# A nanobody on a helix-turn-helix regulator, side chain by side chain

The surface this nanobody covers brings together short stretches of helix, a pair of strands and a proline-rich loop. It belongs to a bacterial helix-turn-helix transcriptional regulator, and it mixes exposed arginines and lysine with aromatic and aliphatic side chains.

Target sequence: MKKKDIHITPDTYDPAVCPVARTLGIIGGKWKPLILYLVSEGVNRFGKLSACLPGISKHMLTRQLRELEEDGILIRAVYPEVPPRVEYALTEKGRSLSAVTMAIMKWGQENL

Starting nanobody: QVQLVESGGGLVQAGGSLRLSCAASESISSFYGMGWFRQAPGPEREFVATITISNGETYYRNSVKGRFTISRDNAKNTVYLQMNNMKPEDTAVYYCAAIETEDLGDEDAYAYWGQGTQVTVSS

The predicted pose of the binder on its target:
Amino acid sequence: MKKKDIHITPDTYDPAVCPVARTLGIIGGKWKPLILYLVSEGVNRFGKLSACLPGISKHMLTRQLRELEEDGILIRAVYPEVPPRVEYALTEKGRSLSAVTMAIMKWGQENL
Amino acid sequence: QVQLVESGGGLVQAGGSLRLSCAASESISSFYGMGWFRQAPGPEREFVATITISNGETYYRNSVKGRFTISRDNAKNTVYLQMNNMKPEDTAVYYCAAIETEDLGDEDAYAYWGQGTQVTVSS
Repeated sequence: MKKKDIHITPDTYDPAVCPVARTLGIIGGKWKPLILYLVSEGVNRFGKLSACLPGISKHMLTRQLRELEEDGILIRAVYPEVPPRVEYALTEKGRSLSAVTMAIMKWGQENL
Repeated sequence: QVQLVESGGGLVQAGGSLRLSCAASESISSFYGMGWFRQAPGPEREFVATITISNGETYYRNSVKGRFTISRDNAKNTVYLQMNNMKPEDTAVYYCAAIETEDLGDEDAYAYWGQGTQVTVSS
């Protein structure tokens, strides 16, 4: 059945399964959209991310990155230097969010 | 708030030894790693040694490898730097630092820093 006239009522809407709510549960908040944008633009080291995001604590940045990794959006790439170097990269799932990030940016440019 | 306190710095003759200690105010098991950085007169602080807290794996700057040994005592929430066969180029302020992520070589990723302890190696 194709999408048709669906009326939103208390009996028909459940935020727990709403794709908007579920997506924002993964990428929403003050920092995660900014982190995703920066990583997509090549800012892929913890220290550089920290410097680009004034106001985030390093503890909070660590938590944000771990959550994005746990949700399958980011992956850590470990390179065998001494000590090891770590870079963050978008997964295929993370890269699929580019259209969403671009839409947020475009709306902000036009309205804010 | 986590505090790191260094001790054991001082003056030593070339070829001598010093042992630095870094005591954390809370459990070090919450960190991924801890390490030592040093700054001589000049613009750049440099990596010296790091240790992964959970498994004890260590990494060293090439110029200190074989002379310096980093170790930890999780029960005492303390990390040590044993510095042997010291050279005048080891003269610096030594900083203890702790990191919550795996990027042990990224100085800007270290969240907690001690105040530093002076180490001077006389020729």

Residues are numbered sequentially along each chain, without an antibody numbering scheme. The starting binder lays its CDR3 across target residues R45, F46, G47, K58, H59 and R76. Binder Y59 in CDR2 and F47 in the framework meet the target's proline loop, V82 to P84.

The structures are models, and every statement about binding is a prediction computed from the modeled interface, not a measurement. Each step makes one or two mutations in the parent sequence, meaning the best design so far, and is compared with it.

## The proline loop and its surroundings

Step 1 makes G105A in CDR3, and the mutation is predicted to improve binding. The glycine only grazes target P83 and P84. Alanine rests against P83 and R85, and its backbone hydrogen-bonds to the backbone of P84. The added methyl group probably fills a little space while making the loop less flexible. A105 joins the parent sequence.

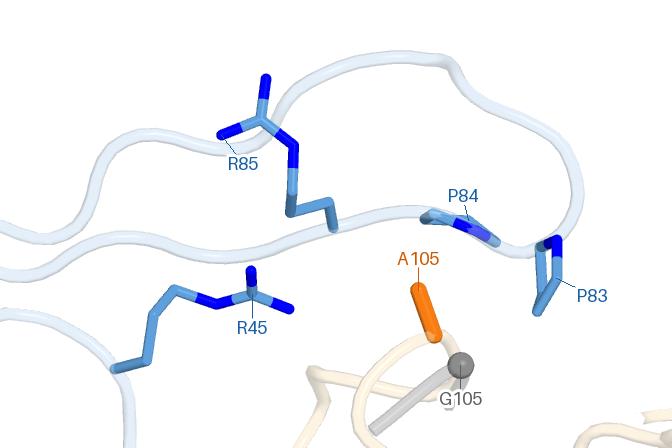
G105A beside target R45, P83, P84 and R85, with the old side chain in gray, the new one in orange and target residues in blue. The close-ups each come from a single predicted structure, whose polar contacts are dashed; the discussion ignores those that don't recur across predictions.

Step 2 combines L104I and D108S in CDR3, which is predicted to be strongly deleterious. In the parent, binder L104 lies against target P83 and P84 and shares a backbone hydrogen bond with P84. Binder D108 touches target G47 and bonds to K58 through its backbone. The variant cannot be placed reliably on the target, so there are no new contacts to read, and neither mutation can be singled out.

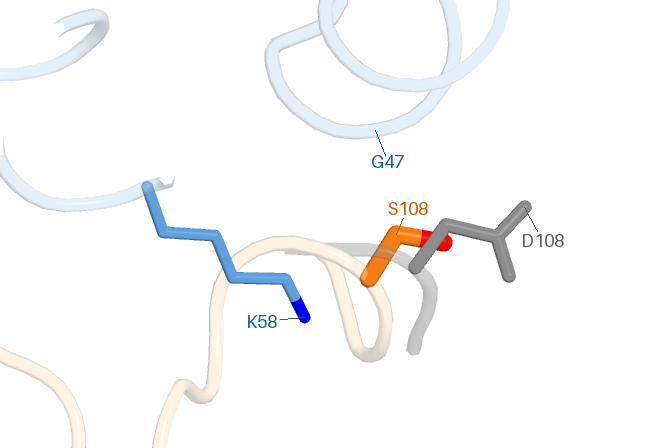
D108S near target G47 and K58.

Step 3, D106Y with D108L, is predicted to impair binding severely. Both CDR3 aspartates sit by target G47, and D106 hydrogen-bonds to its backbone. Two bulky, uncharged replacements may suit this polar spot poorly, but the model finds no convincing arrangement of the complex in which to check that.

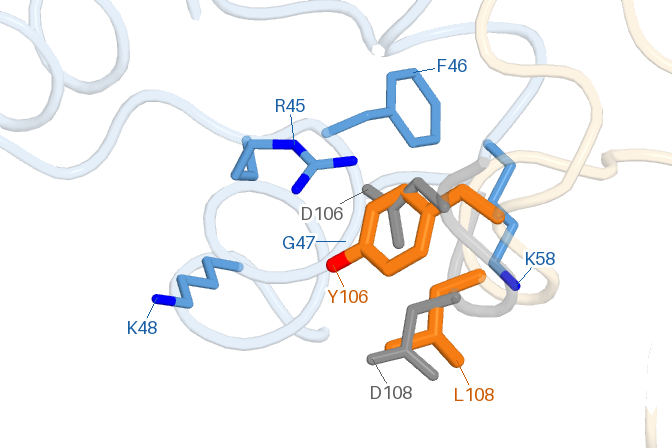
D106Y and D108L with target R45, F46, G47, K48 and K58.

Y59I in CDR2 and E100D in CDR3 make up step 4, and they are predicted to be highly deleterious. The parent's Y59 spans target V82, P83 and P84, while its E100 hydrogen-bonds to target H59. Isoleucine lacks the flat ring that suits proline, and aspartate has less reach than glutamate. Either could matter, since the variant's position on the target is too uncertain to interpret.

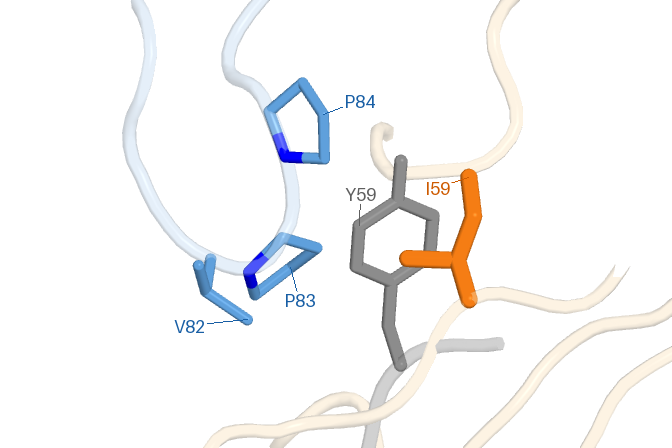
Y59I beside target V82, P83 and P84.

Step 5 tries L104V alone, and it is predicted to impair binding sharply. Again no dependable model of the complex emerges. Valine, like the isoleucine of step 2, branches right next to the backbone. That shape may prevent the loop from both covering the target's prolines and bonding to P84, as it does with leucine.

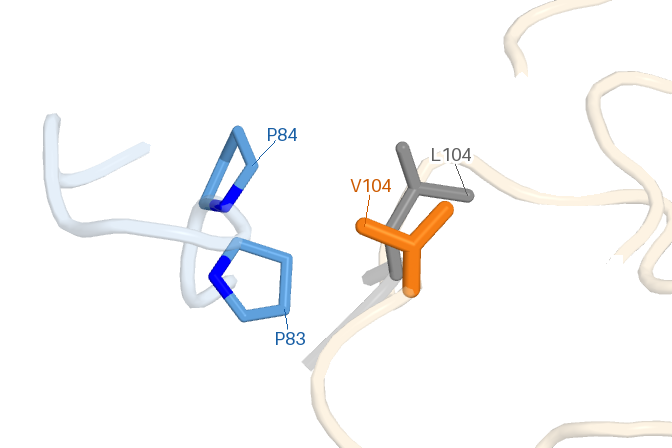
L104V next to target P83 and P84.

## Between the helices and the strands

In step 6, the CDR3 mutation T101H is predicted to be beneficial. Threonine touches target F46 and hydrogen-bonds to Y88. Histidine keeps both interactions and also fits against T62, V86 and the side of Y88. Its flat, polar ring seems to fill this partly hydrophobic hollow while still satisfying the tyrosine. H101 is carried forward.

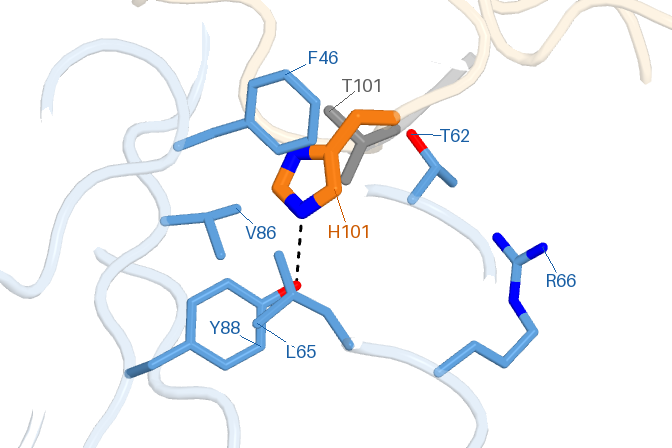
T101H among target F46, T62, L65, R66, V86 and Y88.

Step 7 pairs E100Y with D108N, and together they are predicted to improve binding. Binder Y100 gives up the glutamate's hydrogen bond to target H59 but lies across both H59 and T62. Binder N108 keeps the backbone bond to target K58, while framework T50 loses touch with target P83. Broader coverage of the helix is a plausible explanation, although this step cannot separate the mutations. Both enter the parent sequence.

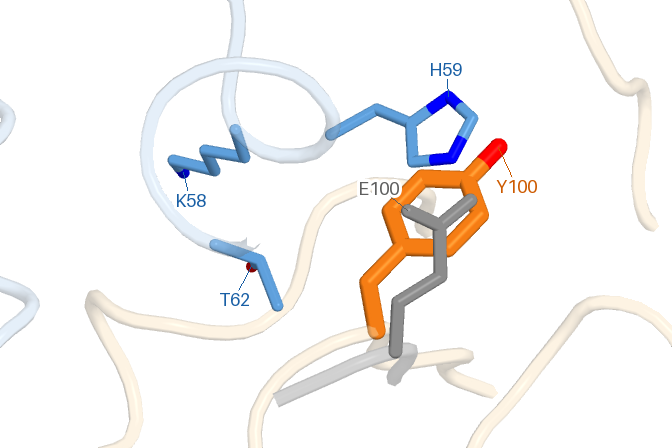
E100Y against target K58, H59 and T62.

## The edges of the site, from target R45 to the helix face

D103Q, the CDR3 mutation in step 8, is predicted to be strongly deleterious. The aspartate forms a salt bridge with target R45, rests on R85 and V86, and hydrogen-bonds to the V86 backbone. Glutamine retains only that hydrogen bond. Binder L104 and A105 also lose their backbone bonds to target P84, and A105 leaves R85. A longer, neutral side chain apparently costs both the charge pairing and the fit of the neighboring residues.

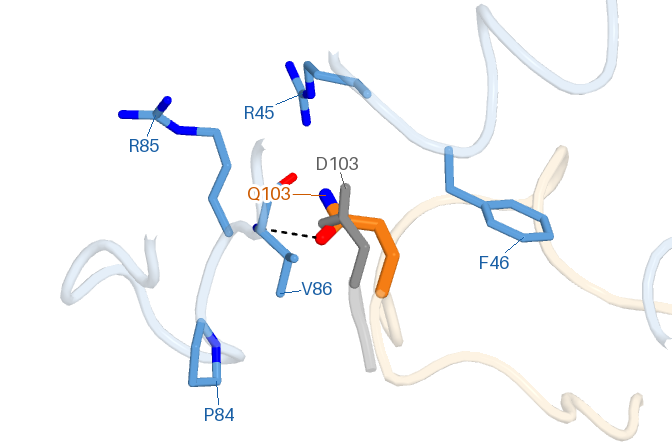
D103Q with target R45, F46, P84, R85 and V86.

Step 9 restores an aspartate with N108D, which is predicted to be neutral. Either residue bonds to target K58 through its backbone, and the aspartate's extra touch on G47 brings no evident gain. Charge seems unimportant here, which points to Y100 as the useful part of step 7. The parent keeps N108.

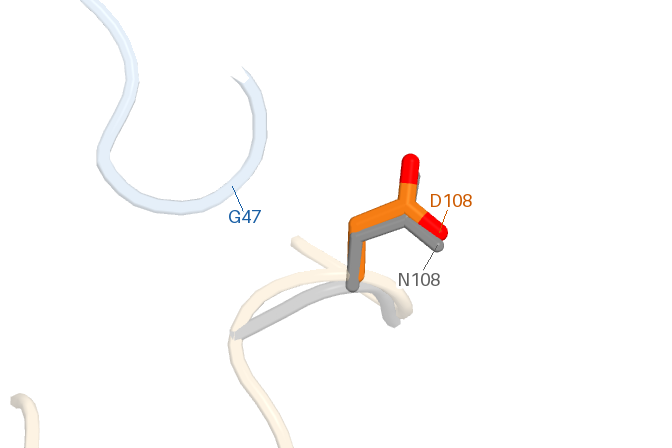
N108D beside target G47.

Step 10 makes Y59D and Y100E, a combination predicted to impair binding greatly. Binder D59 still meets target V82 and P83 but no longer reaches P84. Binder E100 regains the hydrogen bond to target H59 and loses contact with T62. Trading two aromatic rings for carboxylates probably leaves both surfaces less well covered, though each mutation's share is unresolved here.

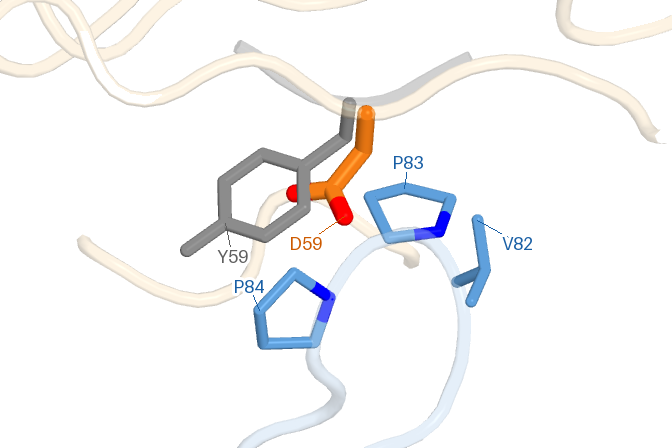
Y59D at target V82, P83 and P84.

Further along CDR3, step 11's Y110N is predicted to be highly deleterious. The tyrosine bonds to target K58 through its backbone, whereas asparagine touches F46 and hydrogen-bonds to the G47 backbone. Binder D106 loses its own bond to G47, and N108 loses its bond to K58. Binder Y100 shifts its ring toward target K58 and bonds to T62 by its backbone, while E102 picks up target V86. These new contacts do not compensate, which suggests that Y110 helps hold CDR3 in shape.

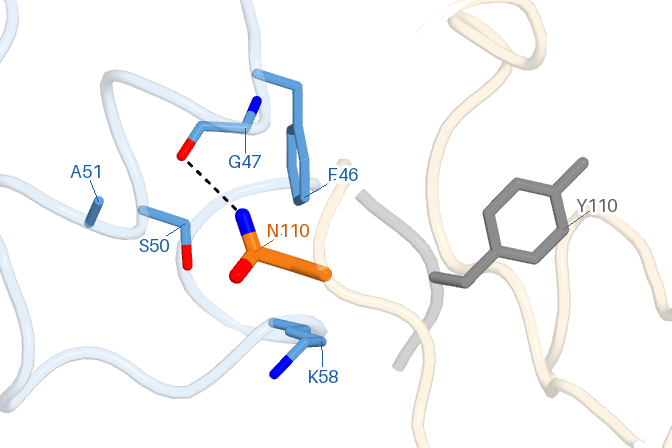
Y110N with target F46, G47, S50, A51 and K58.

Step 12 makes D103E, and it is predicted to impair binding. Glutamate preserves the salt bridge to target R45 and the contacts with R85 and V86. Yet, as with glutamine, binder L104 and A105 lose their backbone bonds to target P84, and A105 comes away from R85. The extra methylene seems to displace the loop, and the retained charge may be why the penalty is milder than in step 8.

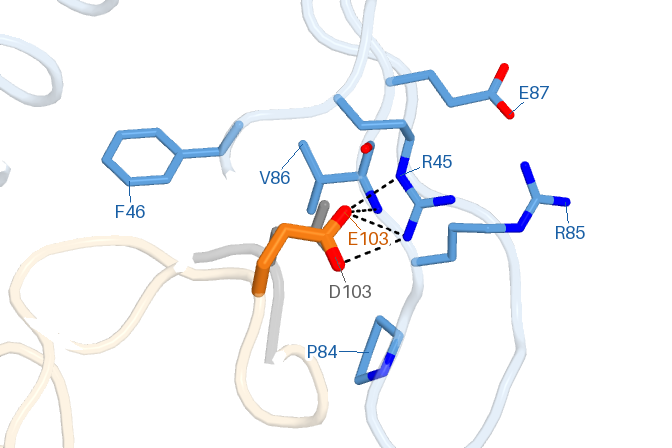
D103E with target R45, F46, P84, R85, V86 and E87.

Y100E on its own, in step 13, is predicted to be deleterious. Glutamate hydrogen-bonds to target H59 but leaves T62, and binder T50 returns to target P83. A ring covering the helix thus appears more valuable than the polar bond. The larger loss in step 10 implies that Y59D carried a cost of its own.

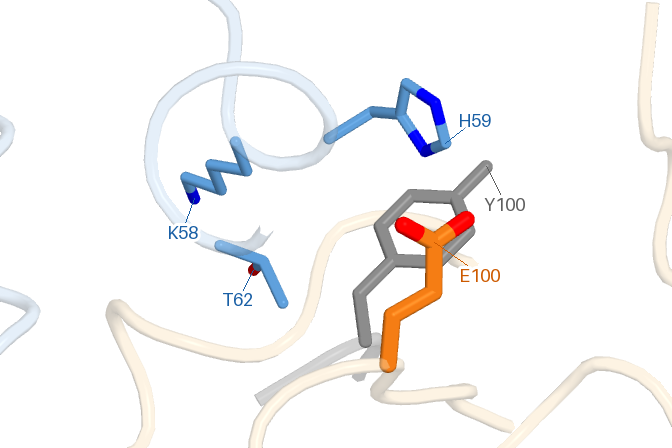
Y100E near target K58, H59 and T62.

## The strands and the CDR3 residues facing them

Step 14 introduces D103Y, which is predicted to impair binding severely. The salt bridge to target R45 disappears, and the tyrosine settles against F46, V86 and Y88, hydrogen-bonding to Y88. Binder H101 loses F46 and V86, so the two rings seem to compete for one hollow. Binder Y100 also slips off target T62. Binder D106 takes over the pairing with target R45, evidently without making up the difference.

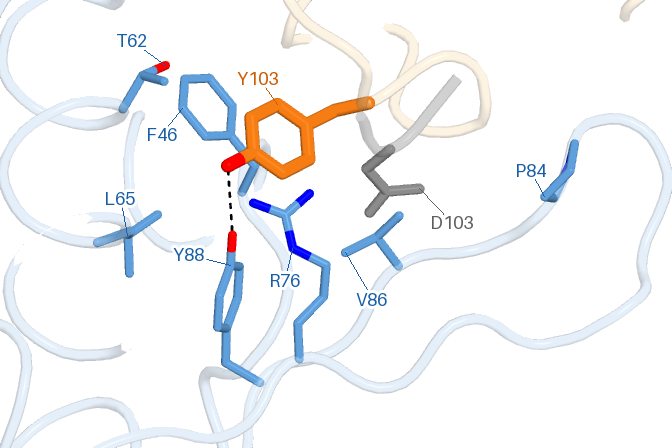
D103Y among target F46, T62, L65, R76, P84, V86 and Y88.

In step 15, E102R and A105G together are predicted to be deleterious. Binder E102 forms a salt bridge with target R76, and arginine instead puts a positive charge beside it. Glycine only brushes target R45, P83 and P84. The backbone bonds from binder 104 and 105 to P84 vanish, as does the contact of binder D103 with target R85. Step 1 already favors alanine, so repulsion at R76 is plausible but its cost is not isolated.

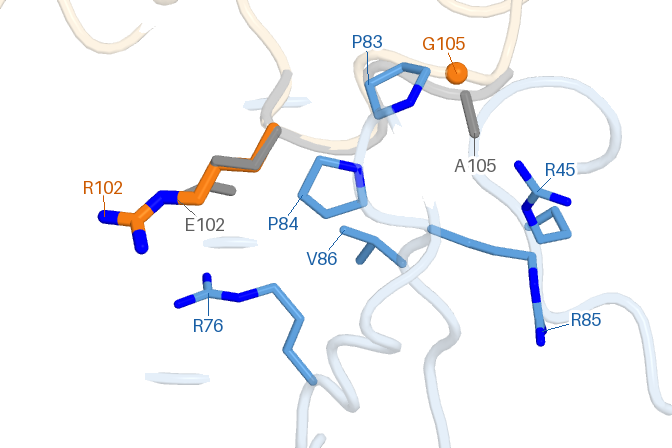
E102R and A105G with target R45, R76, P83, P84, R85 and V86.

Step 16, H101V, is predicted to impair binding. Valine still touches target F46 and T62, but it misses V86 and Y88 and has no side-chain group that can hydrogen-bond. As with the original threonine, a small branched side chain seems to underfill the hollow.

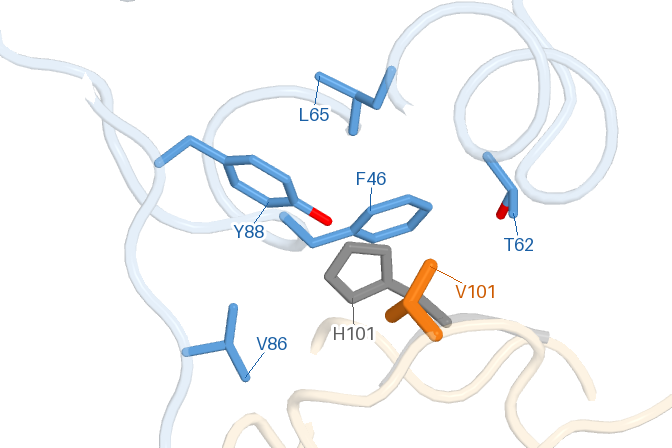
H101V with target F46, T62, L65, V86 and Y88.

The D106N mutation of step 17 is predicted to be strongly deleterious. Asparagine loses the hydrogen bond to the target's G47 backbone and only skims R45 and G47. Binder D103 loses its contact with target R85 and its bond to V86, and binder L104 loses its bond to P84. A carboxylate is a stronger hydrogen-bond acceptor than an amide, so D106 may serve as an anchor for this whole stretch.

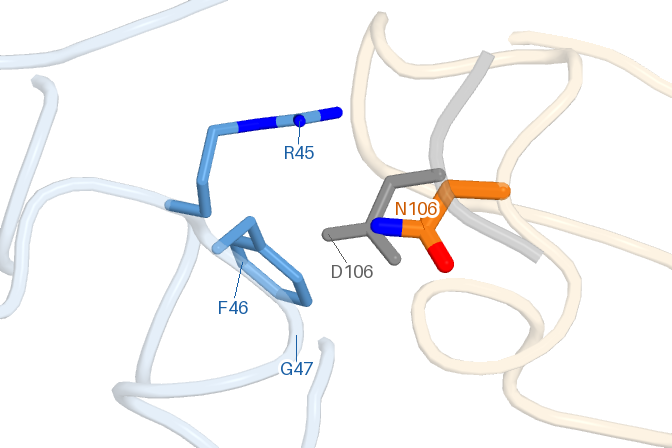
D106N beside target R45, F46 and G47.

Step 18 combines Y100R and D103N, and the pair is predicted to impair binding greatly. It removes the ring covering target H59 and T62 along with the charge that pairs with R45. It also adds an arginine to a site already rich in basic residues. These are reasonable suspects, but the variant has no trustworthy placement on the target, and the two effects cannot be separated.

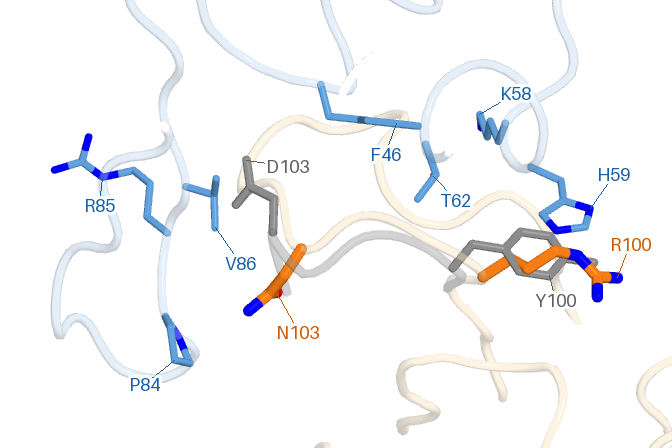
Y100R and D103N, with the variant laid onto the earlier design's pose, near target F46, K58, H59, T62, P84, R85 and V86.

## The assembled interface

The best design is the parent sequence established in step 7, carrying E100Y, T101H, G105A and D108N. Its interface is modeled with confidence, and it is predicted to bind far better than the starting nanobody.

Final sequence: QVQLVESGGGLVQAGGSLRLSCAASESISSFYGMGWFRQAPGPEREFVATITISNGETYYRNSVKGRFTISRDNAKNTVYLQMNNMKPEDTAVYYCAAIYHEDLADENAYAYWGQGTQVTVSS

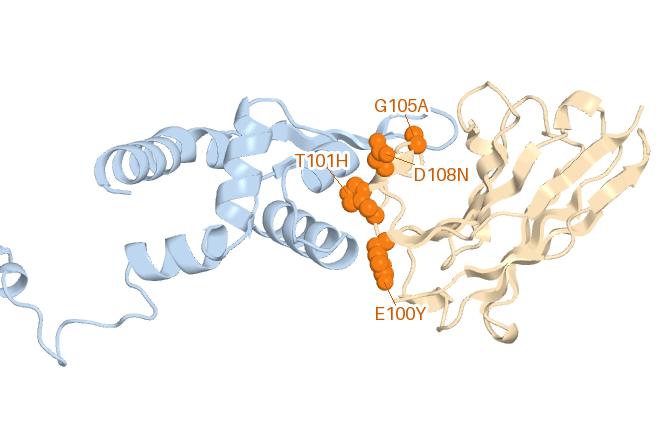
The whole final complex, with the target in pale blue, the binder in pale orange and the side chains that differ from the start as orange spheres.

## What this target wants from a binder

The predictions favor rings on the broad parts of the site. Binder Y100 covers target H59 and T62, and H101 fills the hollow formed by F46, T62, V86 and Y88 while hydrogen-bonding to Y88. Against the target's proline loop, they favor L104 and A105, both bonded to the P84 backbone. Binder Y59 also looks worth keeping there, although it is only ever mutated alongside another residue.

They also favor precisely placed carboxylates: binder D103 at target R45 and V86, and binder D106 at the G47 backbone. Binder E102 complements target R76, with less direct evidence for its value. Y110 appears to support the CDR3 backbone at target K58, while position 108 accepts asparagine or aspartate about equally.

The changes to avoid, according to these models, are lengthening or neutralizing D103, neutralizing D106, branching next to the backbone at 104, and shrinking the side chains at 100, 101, 105 or 110. Even conservative swaps can be costly here, apparently because CDR3 has to hold one shape to meet the helices, the strands and the proline loop at once.